User: What surface of this Verrucomicrobiota acyl carrier protein does the nanobody cover?

Target: MPDSRLPRLQRIFRDVLDEPSLQLAEDFSTAAHPEWDSVVMVQIVLAVEQEFGCELEMAQVAEIKSVADILRCLP

Starting nanobody: QVQLVESGGGLAKPGGSLRLSCVATGTTSDFAAMGWYRQAPGKDRELVAEIYNDGDTYYADSVKGRFTISRDDAKNAVYLQMSDLKSEDTAVYYCNIEKNIEEDGVLPLDEYWGQGTRVTVSS

In silico complex, binder last:
């Protein structure tokens, strides 16, 4: 079954990072990508909440280090 | 491999309508997202609209209310109905399809692109 969560996250990351050619993967991480800083994290979380109709707890956000972590927070 | 064939482009007057079609051929039918991008002369390629496997859609602000994306999974097709066309809609329109890579789960999406269909809007 196809999973549209990664395409939606890719669109969000491309927009927030202003990188229209970015190819997102689950292992895309804050450790490997310093442009994903605390300001960008806030923007990504807000966009994710709007896109997926969810609210992430502060404790969940604090644990986000990669796209895979975001996927685990989604409904 | 997946091959994409776009059609439906052409010449339109301002306020007119066109319907773009894109058909995917090959041995795959499970696409996570299908969409349309465009590139005007001298500009970067931009996302116009995207439709996901659950039927949800995304539209660029510049086309909201004027363009409608749809898909027909039985035909592996995606369509873009363009209405109230404006001169700034003049561009080459590209079909894009994104597929999950199942083999290891950590790779980026497979992306497939058509060769483009030209839309010209002029009086």
């Amino acid at each position: 079954m196809p999973d549209s969560r990664l395409p939606r996250l890719q669109r969000i990351f491309r927009d927030v990072l202003d990188e229209p050619s970015l190819q997102l993967a689950e292992d895309f991480s804050t450790a490997a990508h310093p442009e994903w800083d605390s300001v960008v994290m806030v923007q990504i979380v807000l966009a994710v909440e709007q896109e997926f109709g969810c609210e992430l707890e502060m404790a969940q956000v604090a644990e986000i280090k990669s796209v895979a972590d975001i996927l685990r927070c989604l409904p | 491999q997946v091959q994409l064939v776009e059609s439906g482009g052409g010449l339109a007057k301002p306020g007119g309508s066109l319907r773009l079609s894109c058909v995917a051929t090959g041995t795959t039918s499970d696409f996570a997202a299908m969409g349309w991008y465009r590139q005007a002369p001298g500009k970067d390629r931009e996302l116009v609209a995207e439709i996901y496997n659950d039927g949800d859609t995304y539209y660029a602000d510049s086309v909201k209310g004027r363009f409608t994306i749809s898909r027909d999974d039985a035909k592996n097709a995606v369509y873009l109905q363009m209405s109230d066309l404006k001169s700034e809609d003049t561009a080459v329109y590209y079909c894009n399809i994104e597929k999950n890579i199942e083999e290891d789960g950590v790779l980026p999406l497979d992306e497939y692109w058509g060769q483009g269909t030209r839309v010209t809007v002029s009086s």

Advisor: It covers the target's N-terminal tail, the following helix and a nearby loop. Numbering runs sequentially along each chain, without an antibody scheme. On the helix, target Leu6 and Pro7 offer a nonpolar patch, while Arg8, Arg11 and Arg14 pair with acidic binder side chains. All structures and outcomes here are computed, not measured.

User: What does D30N/F31I do?

Advisor: This mutant is predicted to improve binding and becomes the incumbent, the design that later edits build on. CDR1 loses a negative charge and an aromatic ring, yet both positions only graze target Pro2 before and after. Binder Leu109 gains a backbone hydrogen bond to target Gln23, but the local contacts do not explain the gain.

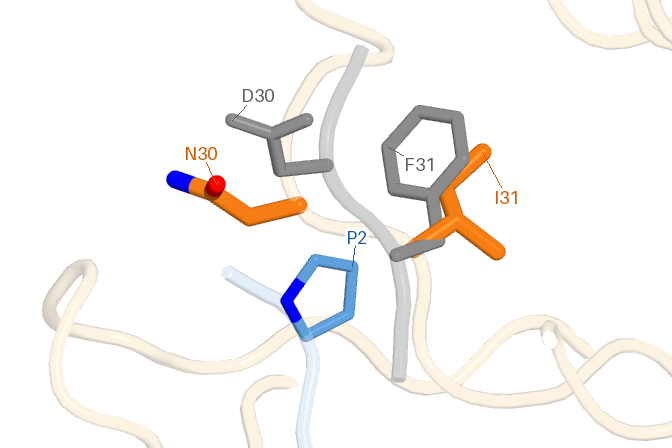
D30N/F31I near target Pro2, with old side chains gray, new ones orange and target residues blue. In every panel, a dashed line is a polar contact in that particular model; the text counts only contacts that most of the models share.

User: How about Y58E/V106K?

Advisor: It is a large predicted loss. In the incumbent, CDR2 Tyr58 rests against target Arg11, and CDR3 Val106 skims target Leu6 and Glu26. The mutant cannot be placed reliably. Although the new charges look complementary, glutamate may be a poor substitute for a ring lying against arginine.

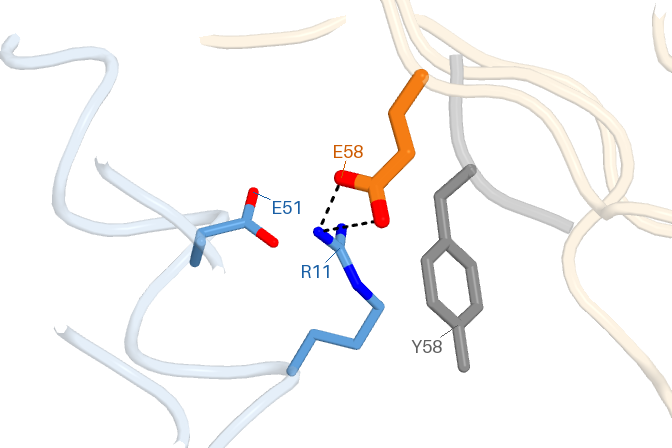
Y58E with target Arg11 and Glu51.

User: And G105V/L109V?

Advisor: The pair is predicted to impair binding. In CDR3, Val105 loses glycine's faint contact with target Asp3 and Leu6. Binder Val109 still meets target Leu6 and Pro7 but lacks the backbone bond to Gln23. Binder Ala32 and Tyr52 also leave target Pro7, while binder Glu98 settles against it and gives up a salt bridge to target Arg14. The branched valines may shift how the loop sits.

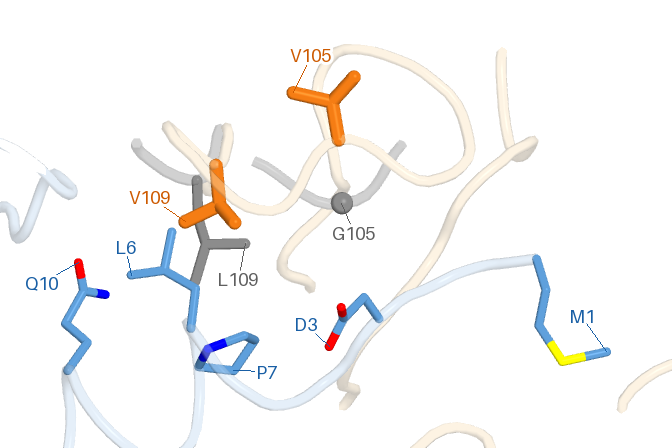
G105V/L109V with target Met1, Asp3, Leu6, Pro7 and Gln10.

User: What happens with Y58L/V106W?

Advisor: It is predicted to be severely damaging, and no dependable binding arrangement emerges. Again the tyrosine against target Arg11 goes, and a larger residue replaces binder Val106 near target Leu6 and Glu26. Lost aromatic packing or crowding could explain both mutants at these positions; neither separates the causes.

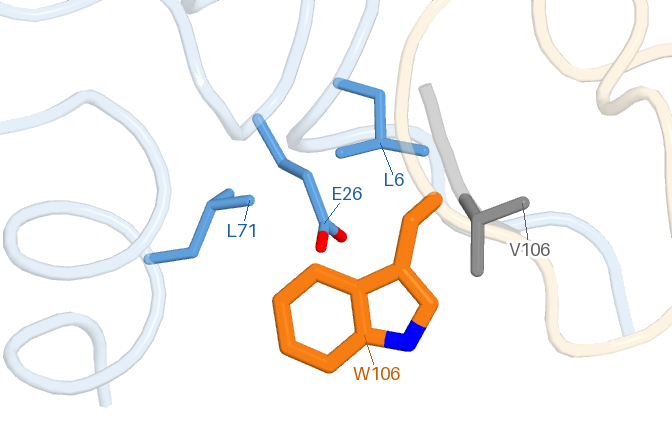
V106W with target Leu6, Glu26 and Leu71.

User: How does D56Y/G105I fare?

Advisor: The predicted loss is large. CDR2 Asp56 forms a salt bridge with target Arg8, which tyrosine cannot supply, and isoleucine adds bulk where binder Gly105 passes target Asp3 and Leu6. Either could matter, but the mutant's placement is too uncertain to show new contacts.

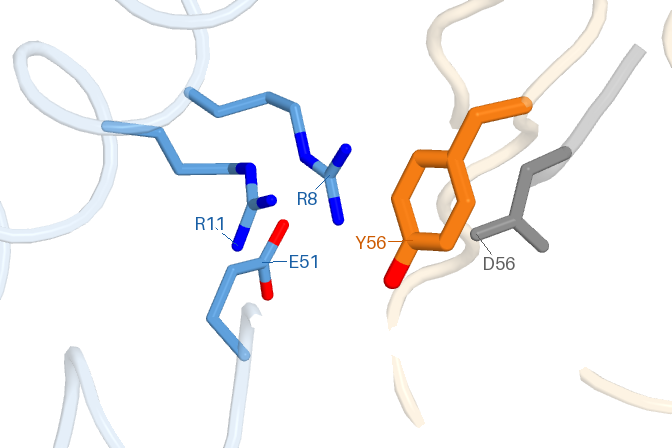
D56Y with target Arg8, Arg11 and Glu51.

User: What about G105S alone?

Advisor: It is predicted to be damaging. Serine adds packing and hydrogen bonding with target Glu26. However, binder Asn53 loses packing against target Pro2, binder Leu107 leaves target Leu6, and binder Glu98 loses its bridge to target Arg14. Glycine may permit a loop shape worth more than the new bonds, which also fits the mutants with valine or isoleucine here.

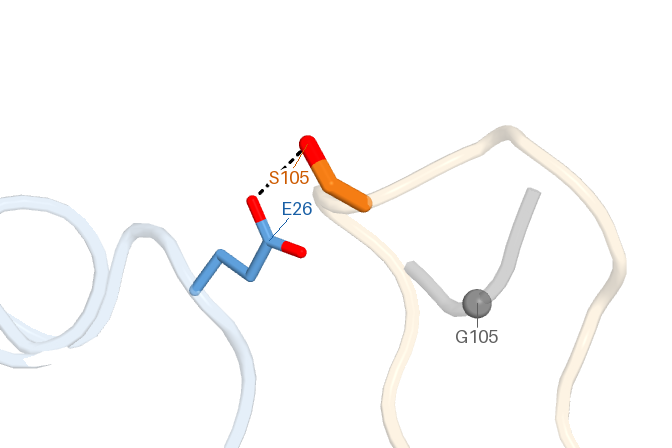
G105S with target Glu26, the old binder overlaid on the new pose.

User: What does A32Q/L107G do?

Advisor: It is predicted to impair binding sharply, leaving no trustworthy model of the complex. CDR1 Ala32 fits against target Pro7, while CDR3 Leu107 spans target Leu6, Leu24, Ala25 and Glu26. Glutamine may crowd the first site, and glycine removes the nonpolar side chain from the second.

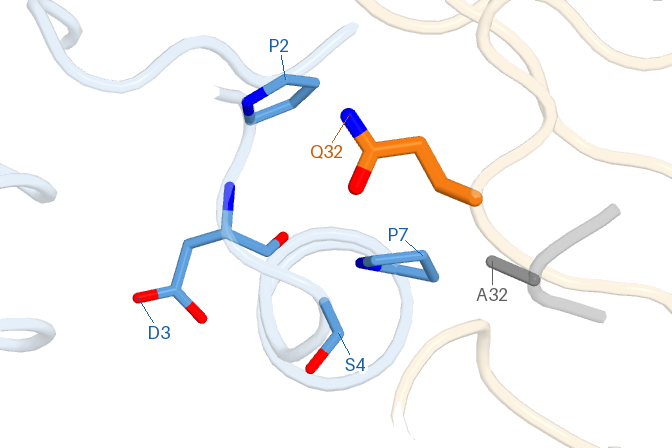
A32Q with target Pro2, Asp3, Ser4 and Pro7.

User: And E111Y?

Advisor: This edit brings a predicted loss. CDR3 Glu111 pairs with target Arg14, whereas tyrosine lies against target Gln10 and Gln23 and hydrogen-bonds to the former. Binder Glu50 and Glu98 also lose their bridges to target Arg11 and Arg14, respectively. The neutral contacts apparently cannot repay the lost charge pairing.

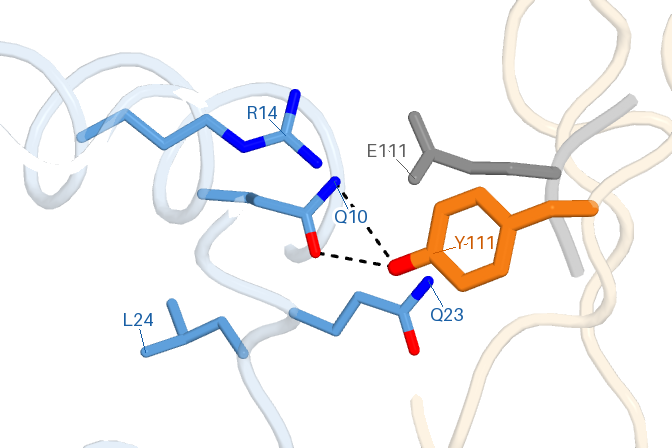
E111Y with target Gln10, Arg14, Gln23 and Leu24.

User: How about E103Y?

Advisor: It is predicted to impair binding. CDR3 Glu103 only brushes target Met1, and tyrosine finds no lasting contact. The effect may be indirect: binder Leu107 leaves target Leu6 and Leu24, and binder Glu98 loses target Arg14, although binder Glu111 gains a hydrogen bond to target Gln10.

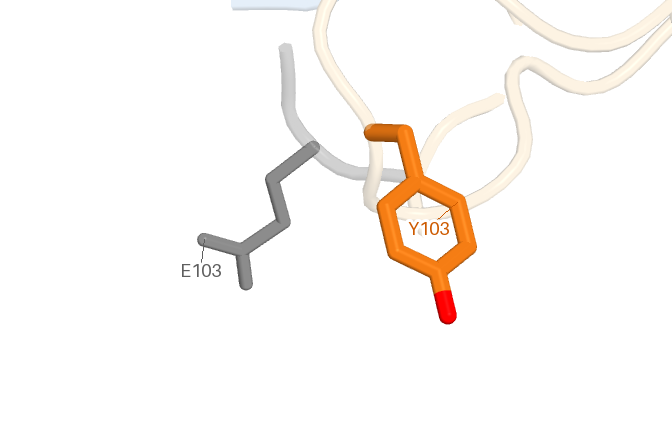
E103Y with the old binder overlaid on the new pose and no target residue near enough to draw.

User: What happens with N53S/N100L?

Advisor: This mutant is predicted to be advantageous and becomes the incumbent. CDR2 Ser53 keeps the hydrogen bond to target Pro2's backbone and adds contact with Met1. CDR3 Leu100 trades a bond to target Asp3's backbone for packing across Pro2 and Asp3. Binder Asp54 and Pro108 gain contact with target Met1 and Ala25, respectively.

A closer fit around the tail may explain the gain, though neither edit is isolated. Binder Glu98 loses target Arg14 here too, and binder Leu107 leaves target Leu6 and Leu24, so those changes alone need not mean a loss.

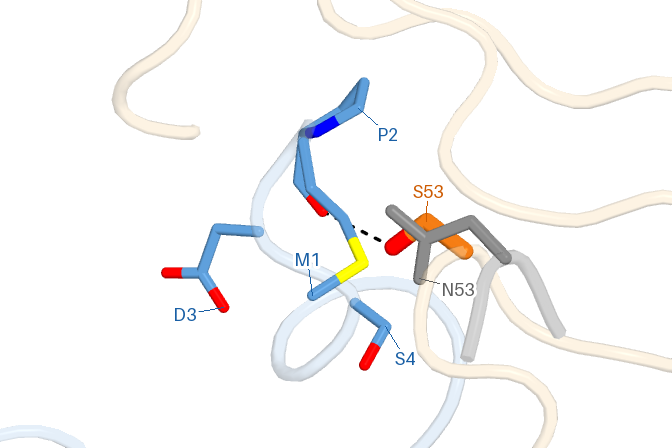
N53S with target Met1, Pro2, Asp3 and Ser4.

User: What about D56E?

Advisor: It is predicted to be tolerated, with about the same result, so the incumbent stays. Binder Asp56 bridges to target Arg8 but sits near the like charge of target Glu51. The longer glutamate hardly meets that arginine, and binder Asp54 swaps contact with target Met1 for a hydrogen bond to Ser4. Reduced repulsion may offset the lost bridge.

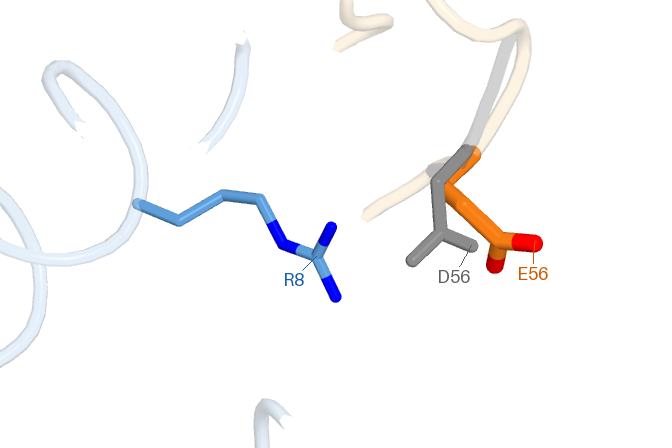
D56E with target Arg8.

User: And A33W?

Advisor: A large loss is predicted. CDR1 Ala33 puts its methyl group against target Pro7, and with tryptophan the binder finds no convincing placement. The bulky ring probably cannot fit where the binder approaches the helix so closely.

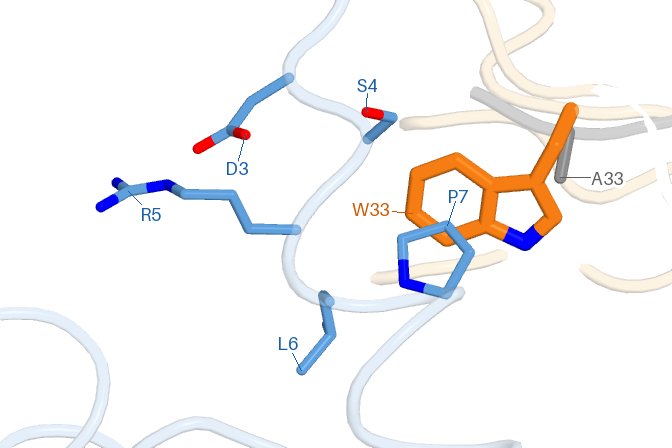
A33W overlaid on the earlier design's pose, with target Asp3, Ser4, Arg5, Leu6 and Pro7.

User: How does P108G fare?

Advisor: It is a predicted gain and gives the new incumbent. CDR3 Pro108 rests on target Ala25, whereas glycine only skims Leu6, Leu24 and Ala25. However, binder Leu100 and Leu107 now close onto target Leu6, and framework Tyr37 hydrogen-bonds to target Arg14. Removing proline's backbone constraint may let its neighbors settle more snugly.

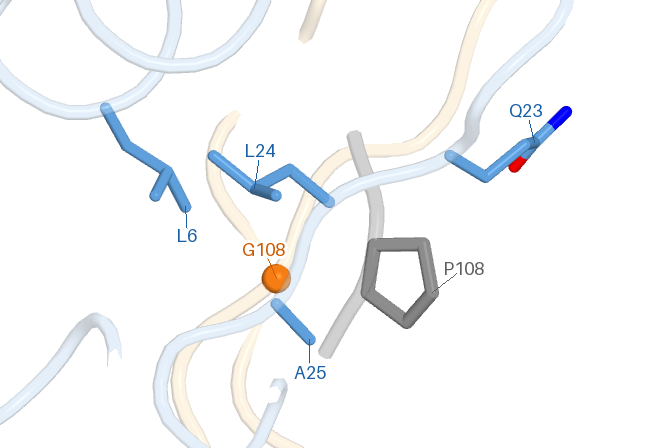
P108G with target Leu6, Gln23, Leu24 and Ala25.

User: What does L100I/L109F do?

Advisor: It is predicted to be highly damaging. Binder Ile100 keeps target Leu6 but loses Pro2 and Asp3. Binder Phe109 meets target Leu6, Pro7 and Gln10 just as leucine does, while binder Leu107 slips off target Leu6. Branching nearer the backbone or a larger ring may spoil the fit, suggesting that nonpolar character alone is insufficient.

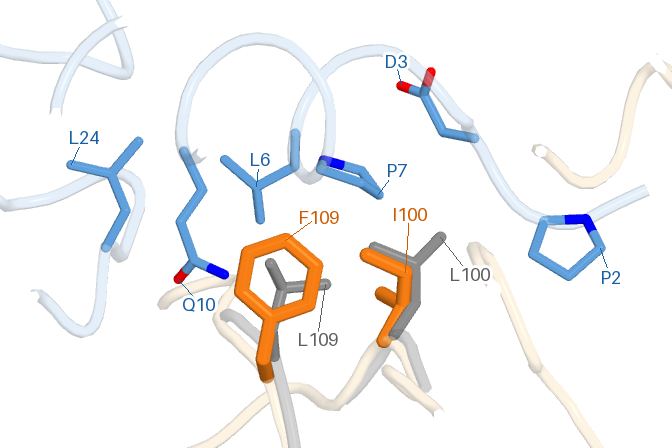
L100I/L109F with target Pro2, Asp3, Leu6, Pro7, Gln10 and Leu24.

User: How about E98Q/K99R?

Advisor: The predicted effect is neutral, and the incumbent stays. Binder Gln98 preserves glutamate's hydrogen bond to target Gln10, so the charge seems dispensable here. Neither lysine nor arginine at binder position 99 engages the target steadily. Binder Leu107 loses target Leu6 without evident cost.

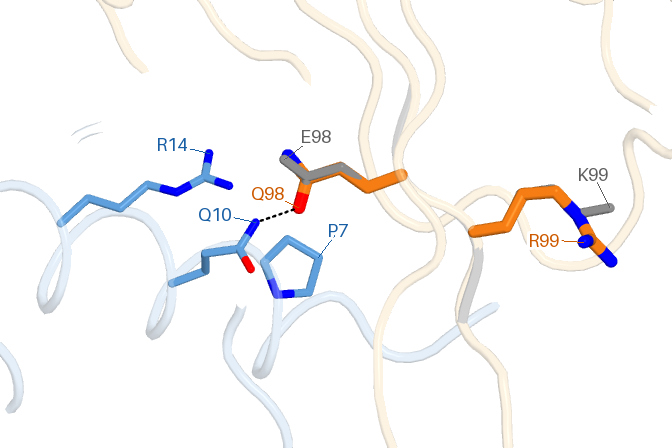
E98Q/K99R with target Pro7, Gln10 and Arg14.

User: And M34K/K99R?

Advisor: These edits are predicted to be tolerated but are not carried forward. Neither binder position holds a persistent target contact before or after, consistent with the essentially unchanged result.

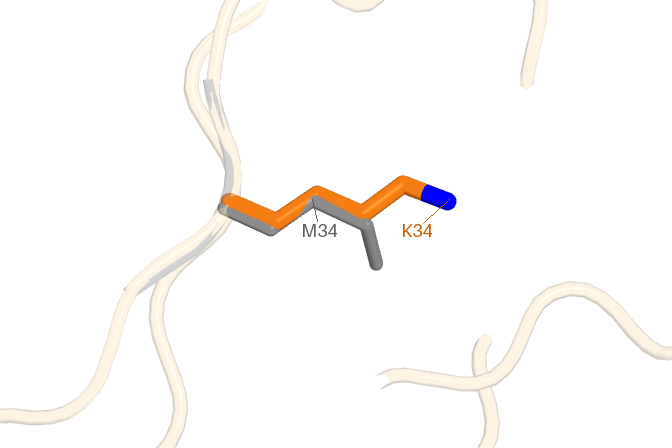
M34K, with no target residue near enough to draw.

User: What happens with S53D/L100A?

Advisor: It is predicted to impair binding greatly. Binder Asp53 stays against target Pro2 and hydrogen-bonds to Ser4, but loses Met1 and the bond to Pro2's backbone. Binder Ala100 scarcely reaches target Pro2, where leucine covers Pro2, Asp3 and Leu6. Together they probably loosen the hold on the tail.

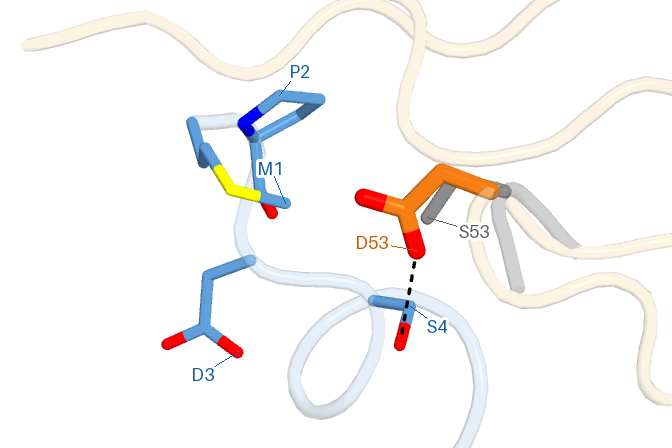
S53D with target Met1, Pro2, Asp3 and Ser4.

User: Which design comes out best?

Advisor: The incumbent carrying D30N/F31I/N53S/N100L/P108G is a large predicted gain over the start, with a confidently modelled interface.

Final nanobody: QVQLVESGGGLAKPGGSLRLSCVATGTTSNIAAMGWYRQAPGKDRELVAEIYSDGDTYYADSVKGRFTISRDDAKNAVYLQMSDLKSEDTAVYYCNIEKLIEEDGVLGLDEYWGQGTRVTVSS

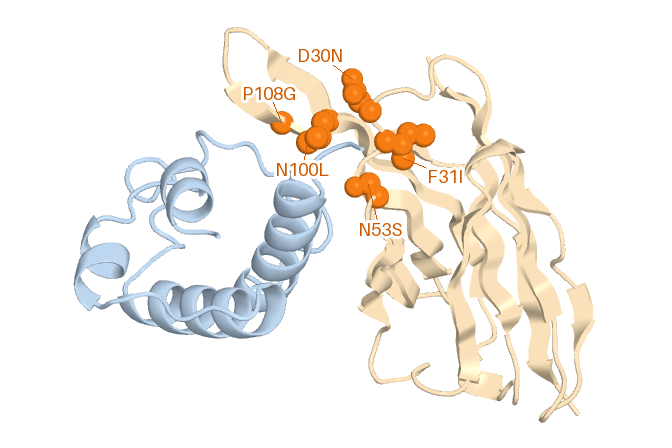
The final complex, with the target pale blue, the binder pale orange and side chains that differ from the start as orange spheres.

User: What does this target want from a binder?

Advisor: The predictions favor a close nonpolar fit: binder leucines at 100, 107 and 109 around target Leu6, and small alanines at 32 and 33 against target Pro7. Binder Ser53, introduced together with Leu100, holds the tail, while glycines at 105 and 108 seem to let CDR3 settle.

Along the helix, the favored design pairs binder Asp54 and Asp56 with target Arg8, binder Glu50 with target Arg11, and binder Glu111 with target Arg14. Binder tyrosines at 37, 52 and 58 support those arginines, and either glutamate or glutamine at 98 serves target Gln10.

The predictions disfavor bulk at binder position 33, replacing Gly105, and tyrosine at 103 or 111. Paired edits also suggest caution about removing Tyr58, enlarging Ala32 or Val106, or reshaping the leucines. A new contact is best weighed against what it displaces elsewhere.